# Shaping a minibinder for epoxyqueuosine reductase

How does a small protein cover a surface where oily side chains lie among acids, bases and amides? Burying hydrocarbon is generally favorable, but polar groups stripped of water need new partners. This site on epoxyqueuosine reductase poses that problem for a 92-residue minibinder.

Target sequence: MSLNEIIKEFLLEKGAIKVGFANKETLAGGPPSIDLDYRLEGAKSAISFALPMNRDHIRLFLAKKDRSPHENDNIATNLKCRDLSWELATMLKSEGHLSKGCAANQKYRQEVENWQLYLHPDLSHRYMAARSGVGSFGWSGNVGIKDFGTAIMLGTAVTVAELEPTDPEPEEEQFCDQCKMCVSACPTDMFDLKKEDSVTLGGKEFKYAFRNEILRCNLCCGGITGLSTSGKWSTWSPGRYELPWEQEKLIDVAINASQGYNKRPPIPGGYVNVVNNARTYMTCGNCQIVCWGNKKETSENVKILHNSGCVIQNPDGEIRVYPAEEAAEKFEQLPVDHQVHYRQLN

Starting binder: SLDLWERFVKRIFKDDDDDNEEEREEAIEFIKKFEKFINEMYDEYTDEEDIQELFQKFEEKEFKDMSPDMREKLKILLLIVFILYFFSFFQN

Modelled complex:
């Protein structure tokens, strides 16, 4: 049995739904995050795989019924990807092949000029998955798999072993039908409907939506704001900021919104608290989790999200969800010195 | 083209008096220290990691001798850095 087959069986037995292989040649010409030597000196191959997310938990999250099951599944699945990549690396080391697993995209290539604008990870799970045929880019720029959509997690390991690379998915196997429901799921209209961006890996071009202003997404995914541009639904964030498109004005709003966020009552749970009174916890990820690989199921998820209501945080810190018009009325009834932490003042 | 942090720092420390340059320089150095802390913290791939405790310890250590005004401004900058660094943590 080839080493490729041994690796594939190992990962599939532990819950992976797809496995693929890349090397320096198939990744050539890509951004800094394809450099296997950066992760492991002498590495010749990358191993890419995917794990599924829990759809019942996603539905509770999108409906604004219960946030925690999806958050816990997201954390657990990311950790499982990391742990599997290291179990694989350990197995390969025992066979005489120096190898390393990879964590989630938590660390960036800070030596790259203007790295804060580009956010190049140490090694891109998405580039490994797309080039190796584990999945394909959807319009959102998330990687997806037929029958699973983008509601998946990606893992990667690198090795000095020479592994036969796998091809990208042929067009007929790709999950994305261009339904654009991921665009409808974005609270800040970040994705362009027509304009594309691209990456070229080993002479193959991969396309996805141009992102009109990433700071808008950072503010939403970071939990600072959450009211959609229509005002008819929100993320799990109680923030109600209008986000300008002009970047210099957006920076002004970001500063004001961050000041307000730091003064909000604490919210238990979530990943990180950088300041005493504010916690960041999972509020969005909509473009990833609504997409289940077909228009019917994906559009039902977006319908659930759009009818889920808006979030209000009371002065005592309690989170409540109301239909959009009722939420707006409830917000205006809160004390003015509380309201100022959730929307732009003039 | 200005560095992204210079653009945020200029907004946060902006006033009609232009003598906040020392505070701006201190803020930039503080953010570079935080970026180094983040980079060193996430080089590990094993074991339990209490990200909340690590950030809390960094915050307590670095703010203990600062004025309340400086702390408030730096907490804004830290939050912005945090959302840039941990954005992908939620999305893989």
């Amino acid at each position: 049995m080839s080493l490729n087959e041994i690796i594939k069986e190992f990962l599939l037995e532990k819950g992976a739904i797809k496995v693929g292989f890349a090397n320096k040649e198939t990744l050539a010409g890509g951004p800094p995050s394809i450099d296997l030597d950066y992760r492991l000196e002498g590495a010749k191959s990358a191993i890419s795989f995917a794990l599924p997310m829990n759809r019942d938990h996603i539905r509770l999250f999108l409906a604004k019924k219960d946030r925690s099951p999806h958050e816990n599944d997201n954390i657990a699945t990311n950790l499982k990807c990391r742990d599997l990549s290291w179990e694989l690396a350990t197995m390969l080391k025992s066979e005489g092949h120096l190898s390393k697993g990879c964590a989630a995209n938590q660390k960036y290539r800070q030596e790259v000029e203007n790295w804060q604008l580009y956010l190049h990870p140490d090694l891109s799970h998405r580039y490994m998955a797309a080039r190796s045929g584990v999945g394909s880019f959807g319009w959102s720029g998330n990687v997806g798999i037929k029958d699973f959509g983008t509601a998946i997690m990606l893992g990667t390991a690198v090795t000095v072993a020479e592994l036969e690379p796998t091809d990208p998915e042929p067009e007929e196997e790709q999950f994305c039908d261009q339904c654009k429901m991921c665009v409808s799921a974005c609270p800040t209209d970040m994705f362009d409907l027509k304009k594309e961006d691209s990456v070229t890996l080993g002479g193959k071009e991969f396309k996805y939506a141009f992102r009109n202003e990433i700071l808008r997404c950072n503010l939403c995914c970071g939990g600072i704001t959450g009211l959609s541009t229509s005002g008819k639904w929100s993320t799990w964030s109680p923030g109600r900021y209008e986000l300008p498109w002009e970047q210099e004005k957006l920076i002004d709003v970001a500063i004001n919104a961050s000041q307000g966020y730091n003064k909000r009552p604490p919210i238990p749970g979530g990943y990180v608290n950088v300041v005493n009174n504010a916690r960041t916890y999972m509020t969005c990820g909509n473009c990833q989790i609504v997409c289940w690989g077909n228009k019917k199921e994906t559009s039902e998820n977006v319908k659930i999200l759009h009818n889920s209501g808006c979030v209000i945080q009371n002065p005592d810190g309690e989170i409540r969800v109301y239909p959009a018009e009722e939420a707006a009325e409830k917000f205006e009834q809160l004390p003015v010195d509380h309201q100022v932490h959730y929307r732009q003042l003039n | 083209s200005l560095d992204l942090w210079e653009r945020f720092v200029k907004r946060i420390f902006k006033d009609d008096d232009d003598d906040n340059e020392e505070e701006r320089e201190e803020a930039i150095e503080f953010i570079k220290k935080f970026e180094k802390f983040i980079n060193e913290m996430y080089d590990e791939y094993t074991d339990e990691e209490d990200i909340q405790e690590l950030f809390q310890k960094f915050e307590e250590k670095e703010f203990k001798d600062m004025s309340p005004d400086m702390r408030e401004k730096l907490k804004i900058l830290l939050l912005i850095v945090f959302i840039l660094y941990f954005f992908s943590f939620f999305q893989n």

All structures and binding effects described here are computed predictions, not measurements. Each design makes substitutions in the current lead, the best binder so far.

## F55->I/F90->H

What happens when two phenylalanines become isoleucine and histidine? The pair is predicted to be tolerated, and the starting binder remains the lead. Binder position 55 moves from target V272 to V274, while H90 gives up packing against target Y271, T280 and M282.

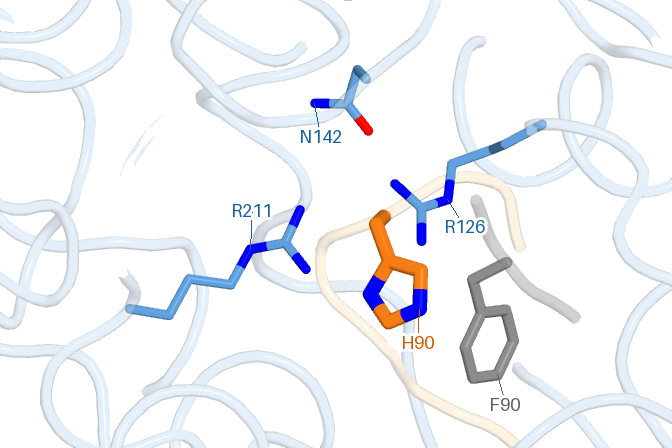
F90->H, with the old side chain gray, the new one orange, and target R126, N142 and R211 blue. Throughout, dashed lines are the polar contacts of just the one model drawn; some don't hold up in repeat predictions, and the text doesn't count them.

## D3->L/Y85->S

Can leucine replace an acid while a tyrosine shrinks to serine? Predicted binding is about the same, so neither is kept. L3 meets target N114, and S85 holds on to target Y108 but loses W115 and Q110.

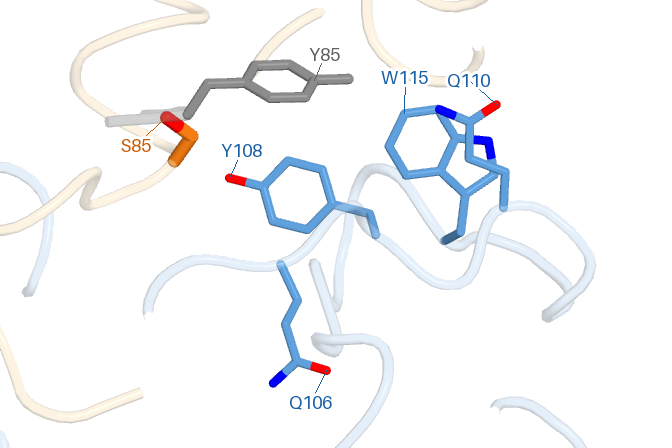
Y85->S beside target Y108, Q110 and W115.

## E35->R/I83->V/L84->G/F90->W

Does a charge reversal help alongside three changes in size? Predicted binding hardly moves, and the lead stands. In a shifted pose, R35 hydrogen-bonds to target Q110 and W90 rests against target C217 and C221. Losses may offset this: V83 leaves target L219 and I224, and G84 leaves target N218.

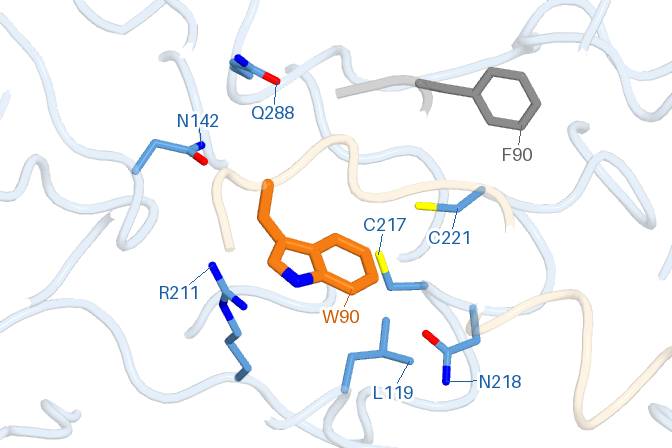
F90->W overlaid near target C217, N218 and C221.

## Y45->R/E72->R/I80->R

How does the site receive three arginines? They are predicted to weaken binding and are dropped. R45 still meets target W86, but R72 finds no steady partner and the pose shifts. R80 grazes target L215 and A254, so charge in nonpolar surroundings is one possible cost.

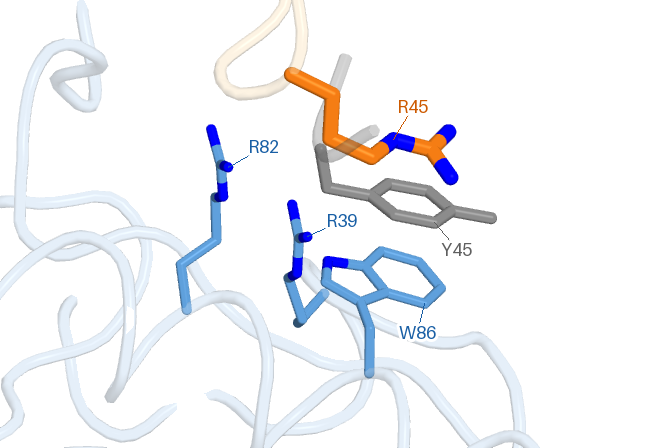
Y45->R with target R39, R82 and W86.

## L4->N/Q52->E/I83->H

What if three positions become more polar? The set is predicted to be tolerated, without displacing the lead. As the pose shifts, N4 loses target Q116, E52 forms a salt bridge with target R279, and H83 hydrogen-bonds to the backbone of target G222.

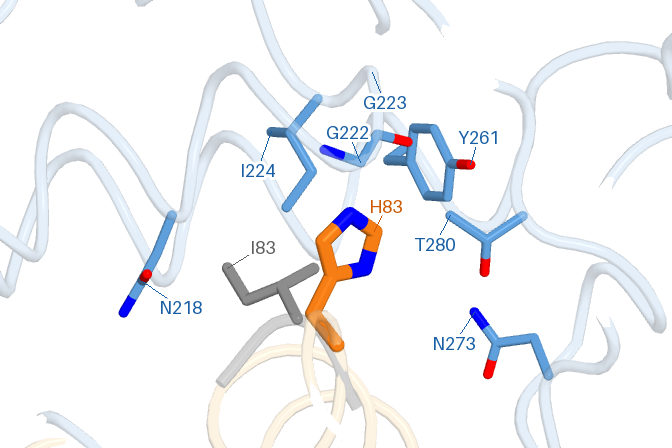
I83->H among target G222, I224 and Y261.

## R11->N/Y45->Q/I83->Y/F90->Q

Do three amides and a tyrosine tip the balance? Predicted binding stays level, and none is retained. N11 trades salt bridges with target E248 and D252 for a hydrogen bond to E248. Q45 keeps target W86, Y83 reaches target Y261, and Q90 hydrogen-bonds to target R211.

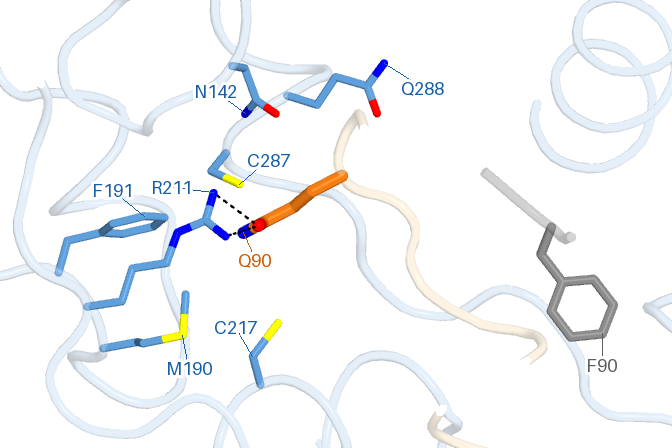
F90->Q overlaid near target R211 and C287.

## D43->E/E59->H

What comes of lengthening one acid and turning another into histidine? This is predicted to strengthen binding, and the design becomes the current lead. Where D43 pairs with target K107, E43 also reaches target R39. The longer acid may span these basic residues better, though its effect is not separated from that of H59, which has no steady contact.

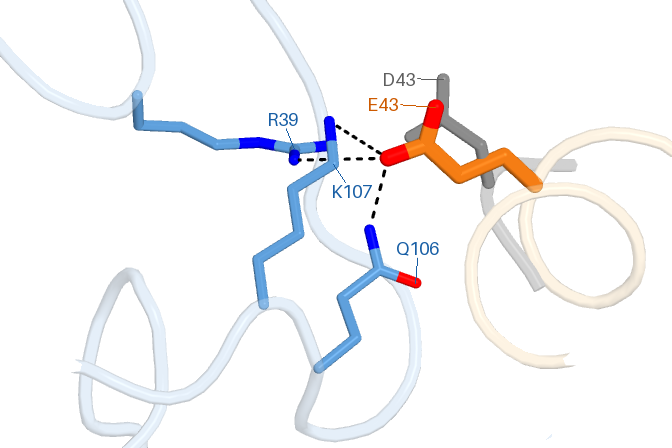
D43->E overlaid with target R39, Q106 and K107.

## R7->F/H59->N

Can phenylalanine stand in for arginine, with asparagine at position 59? Predicted binding is weaker, so the lead holds. F7 still lies against target I251 but cannot reproduce arginine's hydrogen bond to Q247 or salt bridge with E248. That loss plausibly outweighs N59's new hydrogen bond to the backbone of target V274.

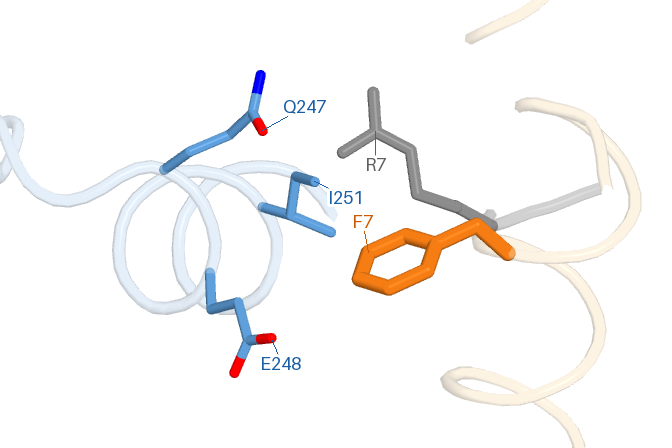
R7->F facing target Q247, E248 and I251.

## Y42->E/Q52->M/H59->Q

How do glutamate, methionine and glutamine fare together? The combination is predicted to be damaging and is discarded. M52 gains target A278 and R279, and Q59 bonds to the target backbone at V274 and V275. E42, however, loses tyrosine's packing on target A103, and neighboring E43 now lies near target D122, suggesting repulsion between acids.

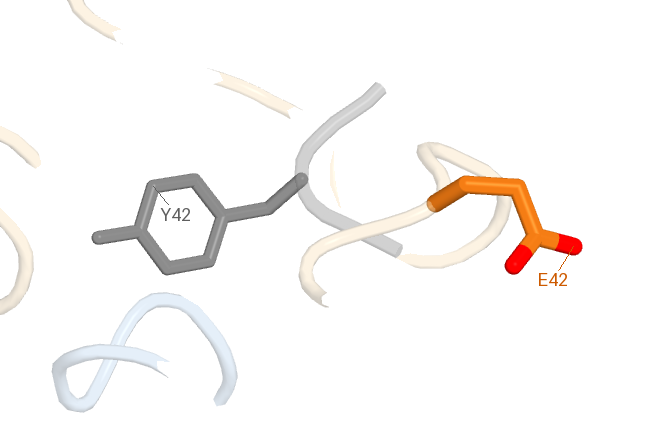
Y42->E overlaid, with no target residue close enough to draw.

## H59->V/Y85->Q

Does it matter if two rings give way to valine and glutamine? Predicted binding is essentially unchanged, as is the lead. V59 brushes target V274, and Q85 preserves packing with target Y108. Binder E43 loses its bridge to target R39, which cautions against treating that contact as decisive.

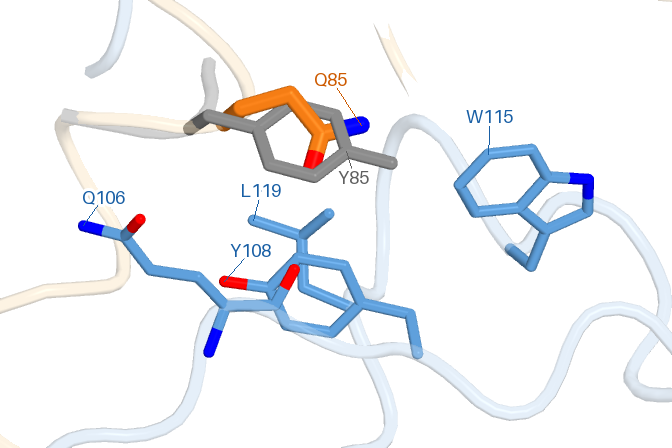
Y85->Q near target Y108 and W115.

## L4->H/F8->W/F82->Y/N92->L

What do three new rings and a terminal leucine bring? They are predicted to be tolerated but are not carried forward. H4 keeps target Q116, W8 adds target L215, and Y82 bonds to the backbone of target V272. L92 nestles against target N105 and P121. The contacts do not explain why these additions bring no clear gain.

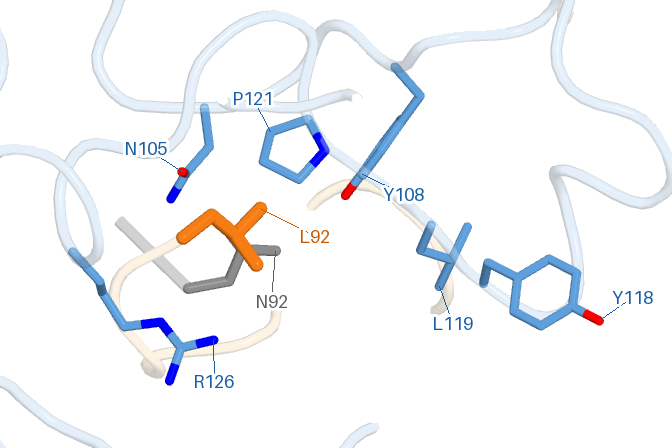
N92->L among target N105, P121 and R126.

## W5->T/Q52->L

What if tryptophan becomes threonine and glutamine becomes leucine? Predicted binding is similar, leaving the lead in place. T5 swaps packing on target Q116 for a hydrogen bond, and L52 sits more snugly against target V272.

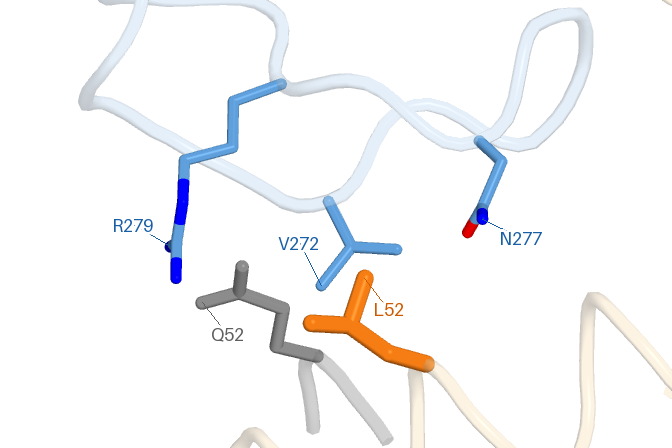
Q52->L beside target V272, N277 and R279.

## K75->Q/L84->I/F87->I

How does removing a charge combine with introducing two isoleucines? The set is predicted to be advantageous and gives a new lead. Q75 engages target N262 and V275, which lysine only grazes. I84 extends its packing beyond target N218 to L119 and L215, while position 87 moves from target C221 to N218. A closer nonpolar fit may contribute, but no substitution is tested alone.

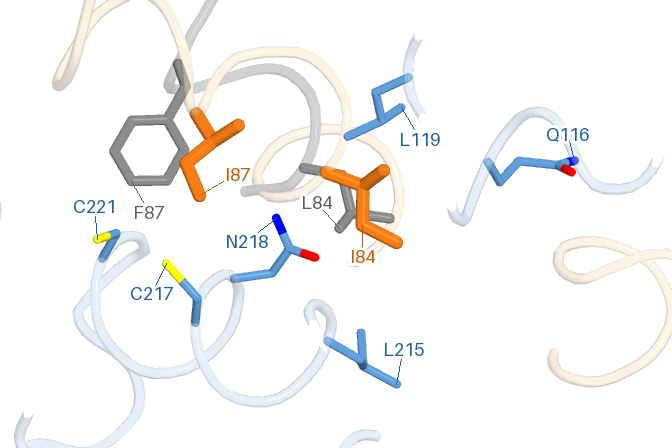
L84->I/F87->I with target L119, L215, N218 and C221.

## I38->N/E48->F/I51->L/Q91->V

What follows when an amide arrives with three nonpolar side chains? Predicted binding is stronger, and all four are kept. N38 hydrogen-bonds to target Q106, as isoleucine's side chain cannot. F48 replaces a scarcely engaged acid and covers target I75, L79 and Y271. L51 settles against target V272, and V91 adds target C221 while keeping G285. Better matching of polarity probably helps, though the credit cannot be divided.

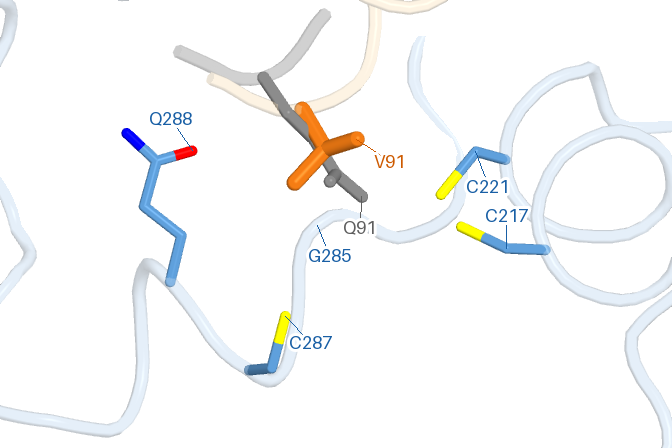
Q91->V near target C221, G285 and Q288.

## What this target wants from a binder

The best design carries I38->N/D43->E/E48->F/I51->L/E59->H/K75->Q/L84->I/F87->I/Q91->V. Its predicted binding is far stronger than the starting binder's, and its interface is modelled with confidence.

Final sequence: SLDLWERFVKRIFKDDDDDNEEEREEAIEFIKKFEKFNNEMYEEYTDFEDLQELFQKFHEKEFKDMSPDMREKLQILLLIVFIIYFISFFVN

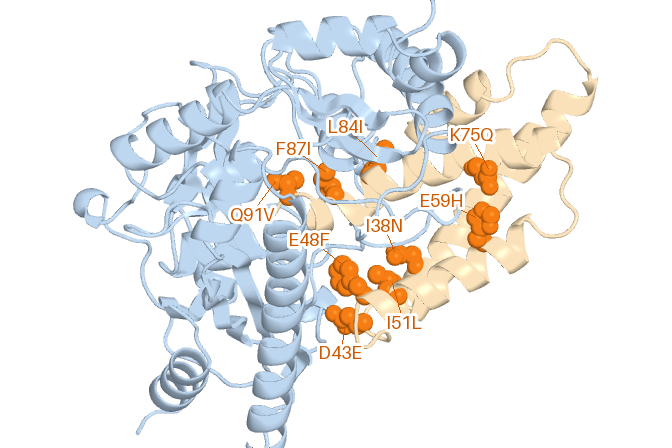
The final complex, with the target pale blue, the binder pale orange and substituted side chains as orange spheres.

The predictions favor a largely nonpolar fourth helix, with binder L79, I80, F82, I83, I84 and I87 against the target and V91 just beyond it. On the third helix, they favor an aromatic F48 and an aliphatic L51. On the first, F8 and I12 cover target I255, while R7 and R11 meet the acidic patch at target E248 and D252.

Elsewhere, the favored binder offers an amide at 38, a ring at 42 and a long acid at 43. Positions 83, 85 and 90 accept varied side chains despite their contacts. Because substitutions come in groups, each preference is an inference. On that basis, the predictions argue against losing arginine at 7, putting an acid at 42, or introducing arginines together at 45, 72 and 80.